The surface we looked at was formed mainly by two helices of HypA, a bacterial nickel metallochaperone involved in hydrogenase maturation. It ran from the start of the chain across a hydrophobic patch bordered by charged side chains, and a 94-residue minibinder covered it with its first two helices.

Target sequence: MHELSIAHEIVETVRRYLPTGETKPVKRVSLRVGALNRLTPDSLRFCFEAASRGTVVEGAKLDIEETSGDEIRVVEFDLDDRSFP

Starting binder: QASLSFIRFAENVIQRLKELADENKSRKFSEIIIDAIGELAILLKREYSEAKRRRDEESVKRYKEIIKEAYEVAKKLTDNPDLLEFFRKILEIQ

All structures and binding effects here were computed, and none came from experiment. Each variant was compared with the working design, the best one up to that point.

## Variant 1: E39K

We began with Glu39 in the binder's second helix, which lay against target His2 and Leu4 and hydrogen-bonded to the backbone of Glu3, Leu4 and Ser5. E39K was predicted to weaken binding and was dropped.

The variant could not be placed reliably. The first turn of a helix exposes backbone NH groups, which a carboxylate can cap and lysine cannot, so that cap was probably lost.

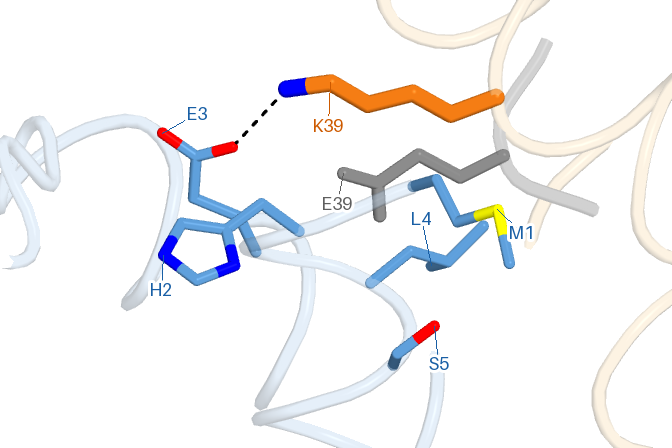
E39K beside target residues Met1 to Ser5, with the old side chain gray, the new one orange and the target blue. Each close-up shows one of several predicted models, with close polar atoms joined by dashes; the text goes by what most predictions agree on, which may be fewer bonds.

## Variant 2: L20I, I33K, L43M

Binder Leu20 and Ile33 both touched target Phe46, while Leu43 only grazed target Ser5. Together, L20I, I33K and L43M were predicted to strengthen binding, and all were carried forward.

Ile20 and Lys33 still met Phe46, and Met43 settled against target Leu4 and Ser5. Binder Leu17 also reached Phe46, and Ile32 reached target Ser43. Fuller packing may explain the gain, though no single substitution could be credited.

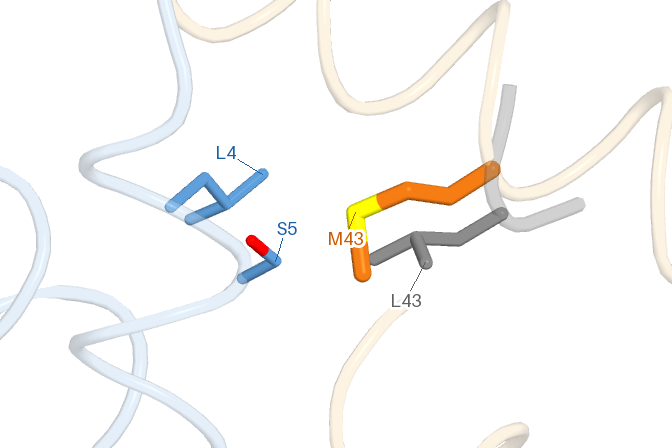
L43M with target Leu4 and Ser5.

## Variant 3: K28M, L40M, M43Q

Binder Lys28 formed a salt bridge with target Asp42, Leu40 touched target Leu4, and Met43 covered target Leu4 and Ser5. With K28M, L40M and M43Q, the binder was predicted to bind far worse, so we kept the working design.

No dependable arrangement emerged. Losing the charge pair and bringing a polar amide near a leucine could both have contributed.

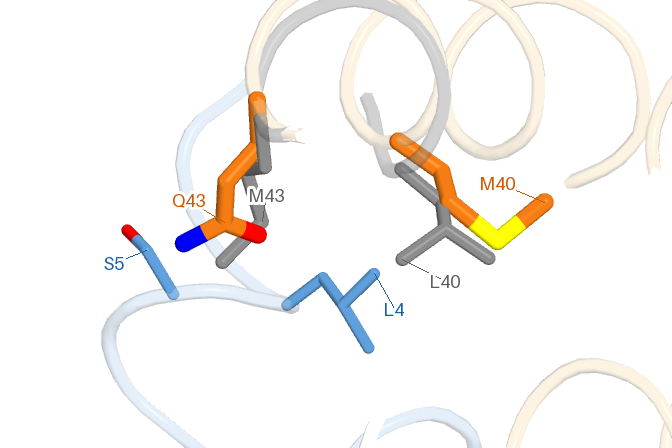
M43Q and L40M near target Leu4 and Ser5, overlaid on the earlier design's pose.

## Variant 4: D35W

Binder Asp35 only brushed target Met1. D35W was computed to be unfavorable and was set aside.

The tryptophan did rest on Met1, so the contacts did not explain the loss. Covering a possibly mobile chain end may offer little.

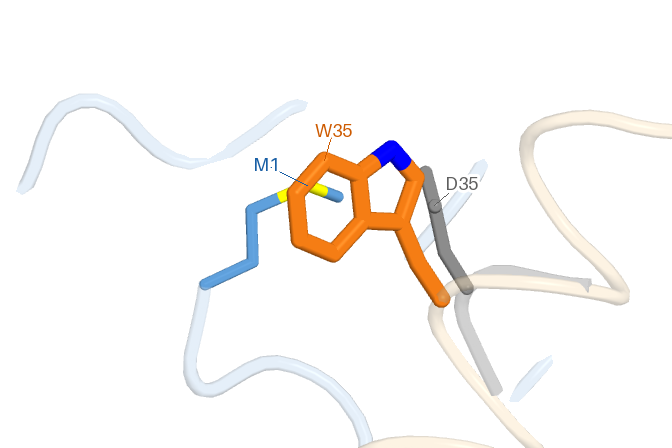
D35W next to target Met1.

## Variant 5: L4E

The binder's own Leu4, in its first helix, had no persistent contact with the target. L4E was predicted to stabilize the complex and joined the working design.

Glu4 also stayed clear of the target, although binder Phe29 regained contact with target Phe46. The effect was presumably indirect, perhaps because glutamate suits the start of a helix.

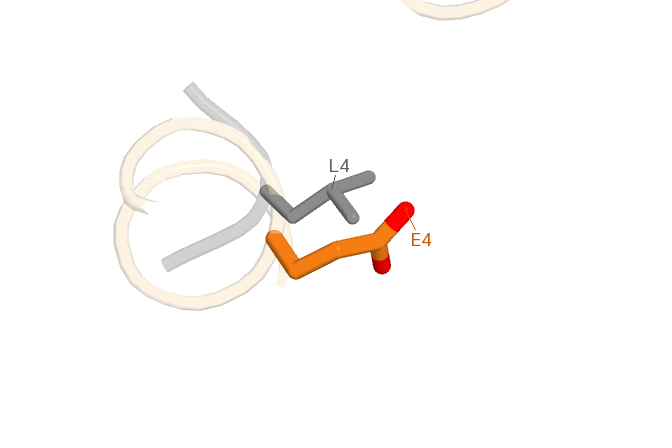
L4E, with no target residue near enough to show.

## Variant 6: E39L

Binder Glu39 now touched target His2 and Leu4, hydrogen-bonding to the backbone of Leu4 and Ser5 and to the Ser5 side chain. E39L was predicted to weaken binding sharply and was discarded.

The binder's position became uncertain. Leucine, like lysine, has no side-chain acceptor, which again pointed to the helix cap.

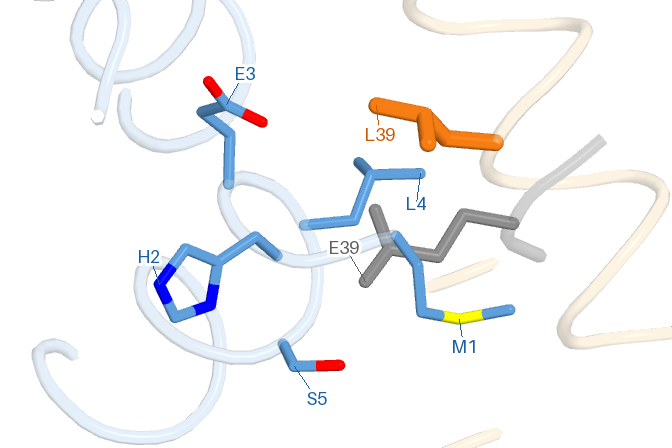
E39L beside target residues Met1 to Ser5.

## Variant 7: R16K, E19Y, D35K

Binder Arg16 lay along target Glu49, Ala50 and Arg53, forming a salt bridge with Glu49. Binder Glu19 paired with Arg53, and Asp35 touched target Met1. The combination of R16K, E19Y and D35K was computed to be highly unfavorable and was not kept.

Lys16 preserved its salt bridge and reached target Phe46 but left Arg53, and Lys35 still touched Met1. Tyr19 made no lasting contact, and binder Glu39 lost its bond to the target Ser5 side chain. Letting go of Arg53 was one plausible cause.

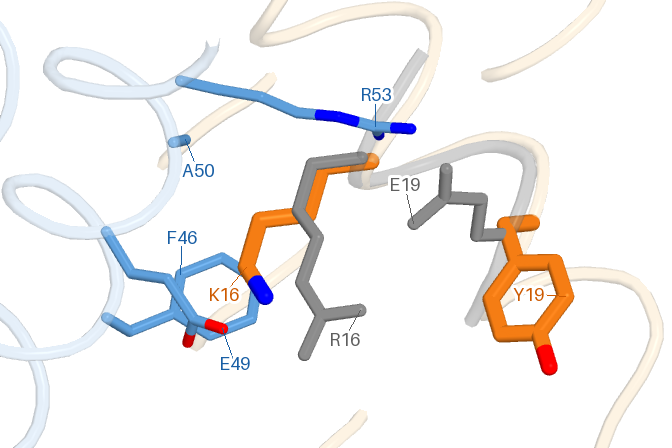
R16K and E19Y with target Phe46, Glu49, Ala50 and Arg53.

## Variant 8: F9M

Binder Phe9 sat among target Leu4, His8 and Ala51. The F9M variant was predicted to bind better and became the working design.

Met9 kept the same partners. Binder Ala36 gained target Phe46 and Glu39 gained target Met1, while contacts from binder Val13 and Phe29 and the Glu39 bond to the Ser5 side chain lapsed. A flexible side chain may have let the helices settle more comfortably than the rigid ring did.

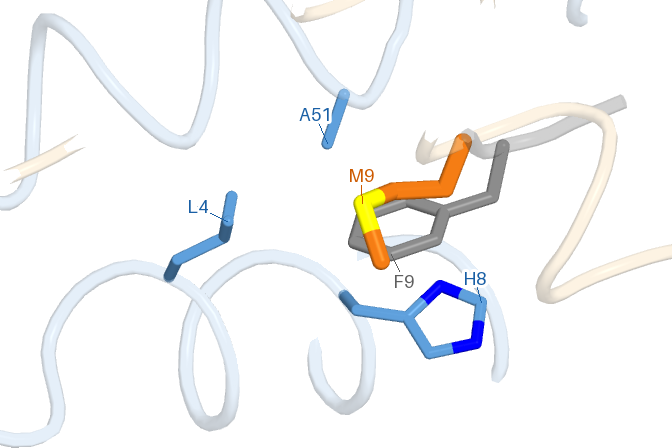
F9M among target Leu4, His8 and Ala51.

## Variant 9: R16N

By now binder Arg16 stretched across target Phe46, Glu49, Ala50 and Arg53, retaining its salt bridge to Glu49. R16N was predicted to destabilize the complex severely, and arginine stayed.

The model found no trustworthy placement. Short, neutral asparagine probably supplied neither the reach nor the charge.

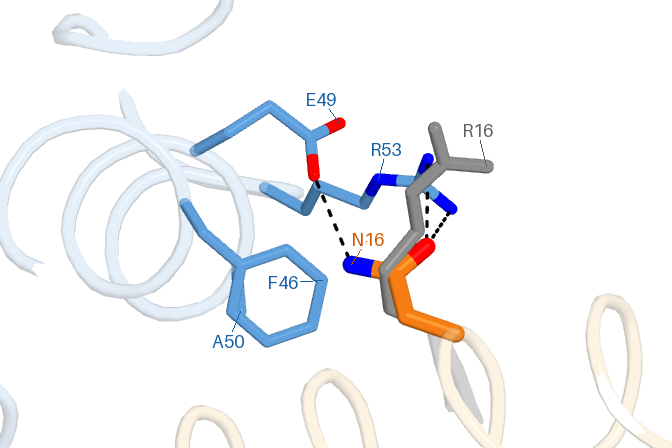
R16N facing target Phe46, Glu49, Ala50 and Arg53.

## Variant 10: R16S, K28E, E39N

Binder Arg16 held those same contacts, Lys28 no longer engaged the target consistently, and Glu39 capped the target's first helix. R16S, K28E and E39N together were predicted to weaken binding greatly and were rejected.

Ser16 only skimmed target Glu49, Ala50 and Arg53, and Glu28 found no partner. Asn39 hydrogen-bonded to target His2 but lost the backbone bonds to Glu3, Leu4 and Ser5. Either the missing cap or the missing salt bridge could have been costly.

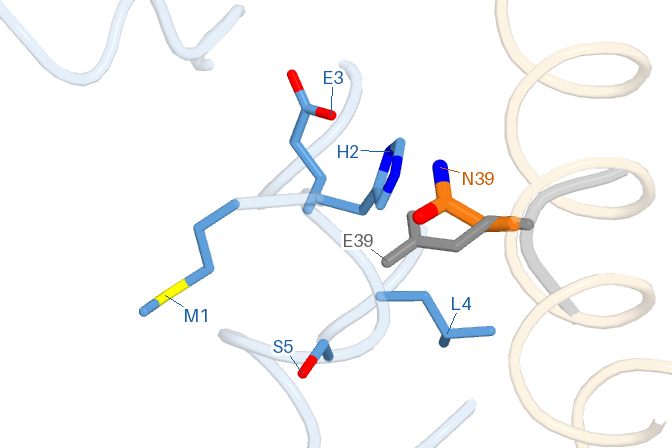
E39N beside target residues Met1 to Ser5.

## Variant 11: F6L

Binder Phe6 made only glancing contact with target His8. F6L was computed to be strongly unfavorable, so phenylalanine remained.

Leu6 touched His8 just as lightly, leaving the result unexplained by contacts. The ring may have supported the binder's own fold.

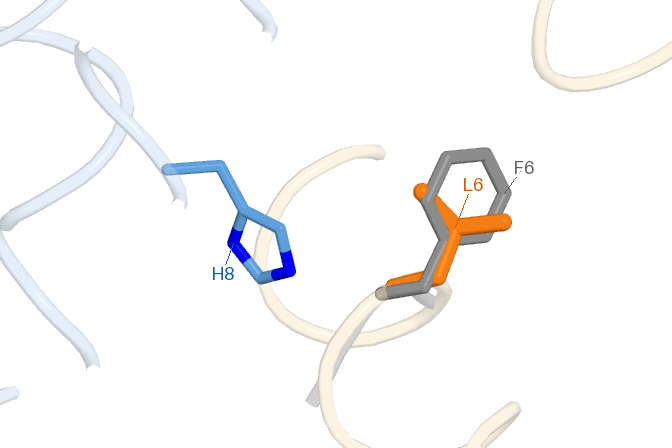
F6L near target His8.

## Variant 12: D35P, A36D, E39L

Binder Asp35 touched target Met1, Ala36 faced target Phe46, and Glu39 made its backbone bonds. A binder carrying D35P, A36D and E39L was predicted to bind much worse and went no further.

Its placement was unresolved. E39L had already been damaging alone, and a proline within a helix or a charge against Phe46 could have added strain.

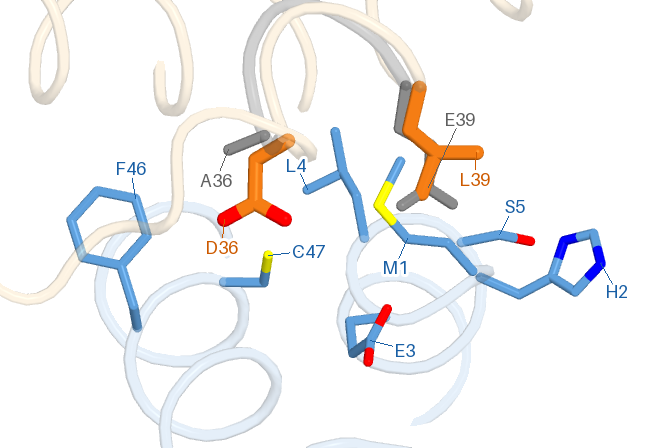
E39L and A36D near target Met1 to Ser5, Phe46 and Cys47, overlaid on the earlier design's pose.

## Variant 13: A36R

Binder Ala36 set its methyl group against target Phe46. A36R alone was predicted to destabilize the complex greatly, and alanine was retained.

No reliable complex was modelled. This spot probably had little tolerance for bulk or charge.

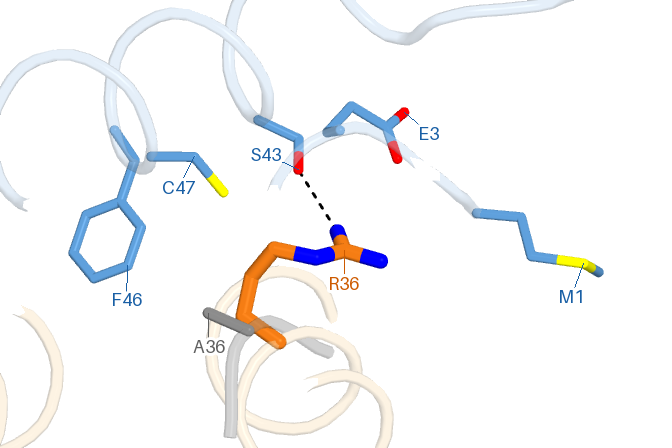
A36R with target Met1, Glu3, Ser43, Phe46 and Cys47.

## Variant 14: R8F

Binder Arg8 sat close to the similarly charged target Arg15. R8F was predicted to leave binding about the same and was not adopted.

Phe8 leaned on target Gly54 and Thr55, while binder Asp35 and Glu39 lost touch with target Met1. Gains and losses may have cancelled.

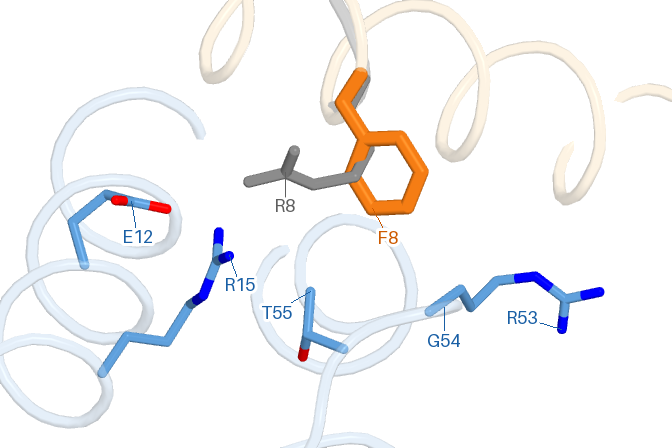
R8F with target Glu12, Arg15, Arg53, Gly54 and Thr55.

## Variant 15: N12A

Binder Asn12 rested against target Arg53 and hydrogen-bonded to its backbone. N12A was predicted to strengthen binding and was carried forward.

Ala12 barely reached target Ala50 and Arg53. However, binder Arg8 now bonded to the backbone of target Ala51 and Arg53, and binder Ser5 to target His8. The smaller side chain apparently made room for its neighbors.

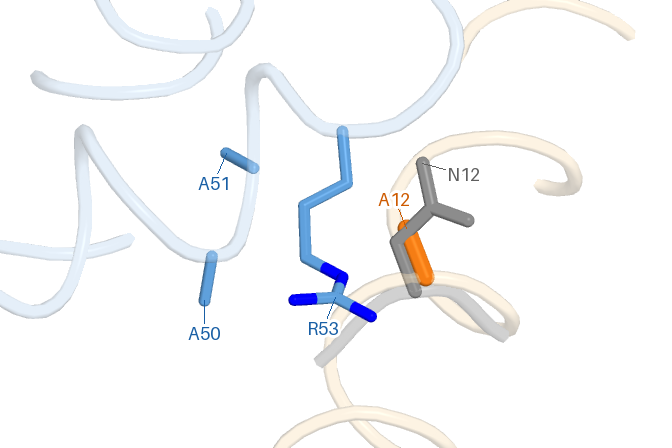
N12A beside target Ala50, Ala51 and Arg53.

## Variant 16: R8M, M9I, I32Y

Binder Arg8 now combined those backbone bonds with a salt bridge to target Glu12. Met9 touched target Leu4, His8 and Ala51, and Ile32 met target Asp42, Ser43 and Phe46. The set R8M, M9I and I32Y was computed to be very unfavorable and was abandoned.

The binder had no well-defined position. Methionine could not reproduce arginine's polar bonds, and branched Ile9 or bulky Tyr32 may have fitted poorly.

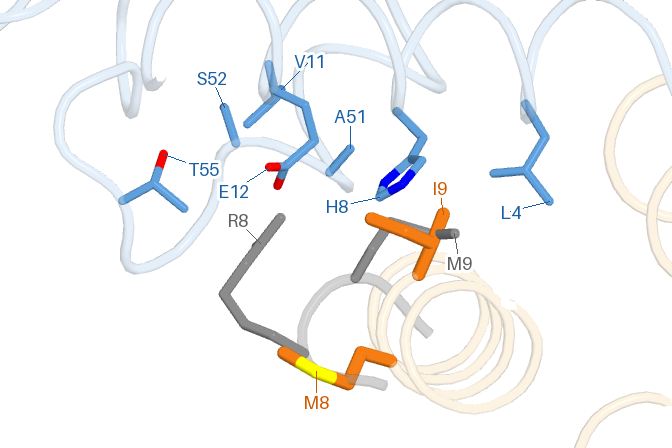
R8M and M9I with target residues including Leu4, His8, Glu12, Ala51 and Thr55.

## Variant 17: I32R, E39K, M43S

Binder Ile32 lay against target Asp42, Ser43 and Phe46, Glu39 capped the first helix, and Met43 covered target Leu4 and Ser5. Introducing I32R, E39K and M43S was predicted to weaken binding drastically, leaving the working design unchanged.

Again the placement was uncertain. E39K had been unfavorable alone, and its companions probably disturbed hydrophobic packing.

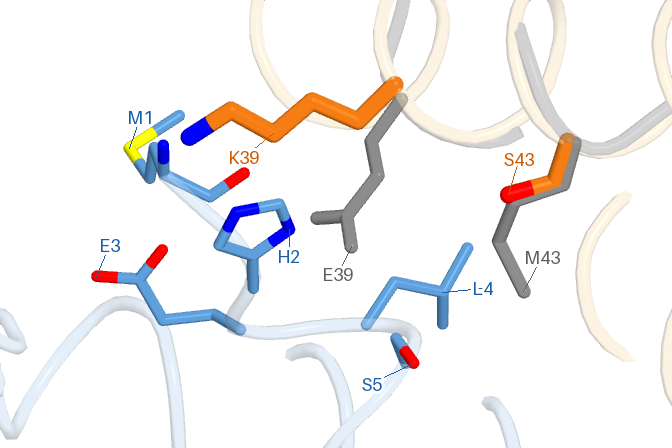
E39K and M43S beside target residues Met1 to Ser5, overlaid on the earlier design's pose.

## What the target asked of a binder

The best design was variant 15, carrying L4E, F9M, N12A, L20I, I33K and L43M. It was predicted to bind far better than the starting binder, with a confidently modelled interface.

Its sequence: QASESFIRMAEAVIQRLKEIADENKSRKFSEIKIDAIGELAIMLKREYSEAKRRRDEESVKRYKEIIKEAYEVAKKLTDNPDLLEFFRKILEIQ

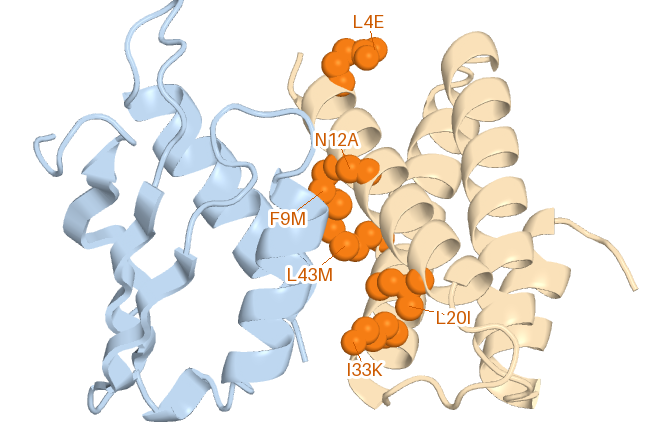
The final complex, with the target pale blue, the binder pale orange and side chains that differ from the start as orange spheres.

The predictions favored glutamate at binder position 39, capping the target's first helix, and arginine at 16, reaching target Glu49. Binder Glu19 paired with target Arg53, while a small residue at 12 appeared to let Arg8 bond to the target backbone.

Between these polar anchors, they favored aliphatic packing: binder Met9, Leu40 and Met43 around target Leu4, and binder Leu17, Ile20, Ile32 and a small Ala36 around target Phe46. They argued against losing the carboxylate at 39, shortening residue 16, putting bulk or charge at 36, placing tryptophan at 35, or trading Phe6 for leucine, however slight its contact with the target looked.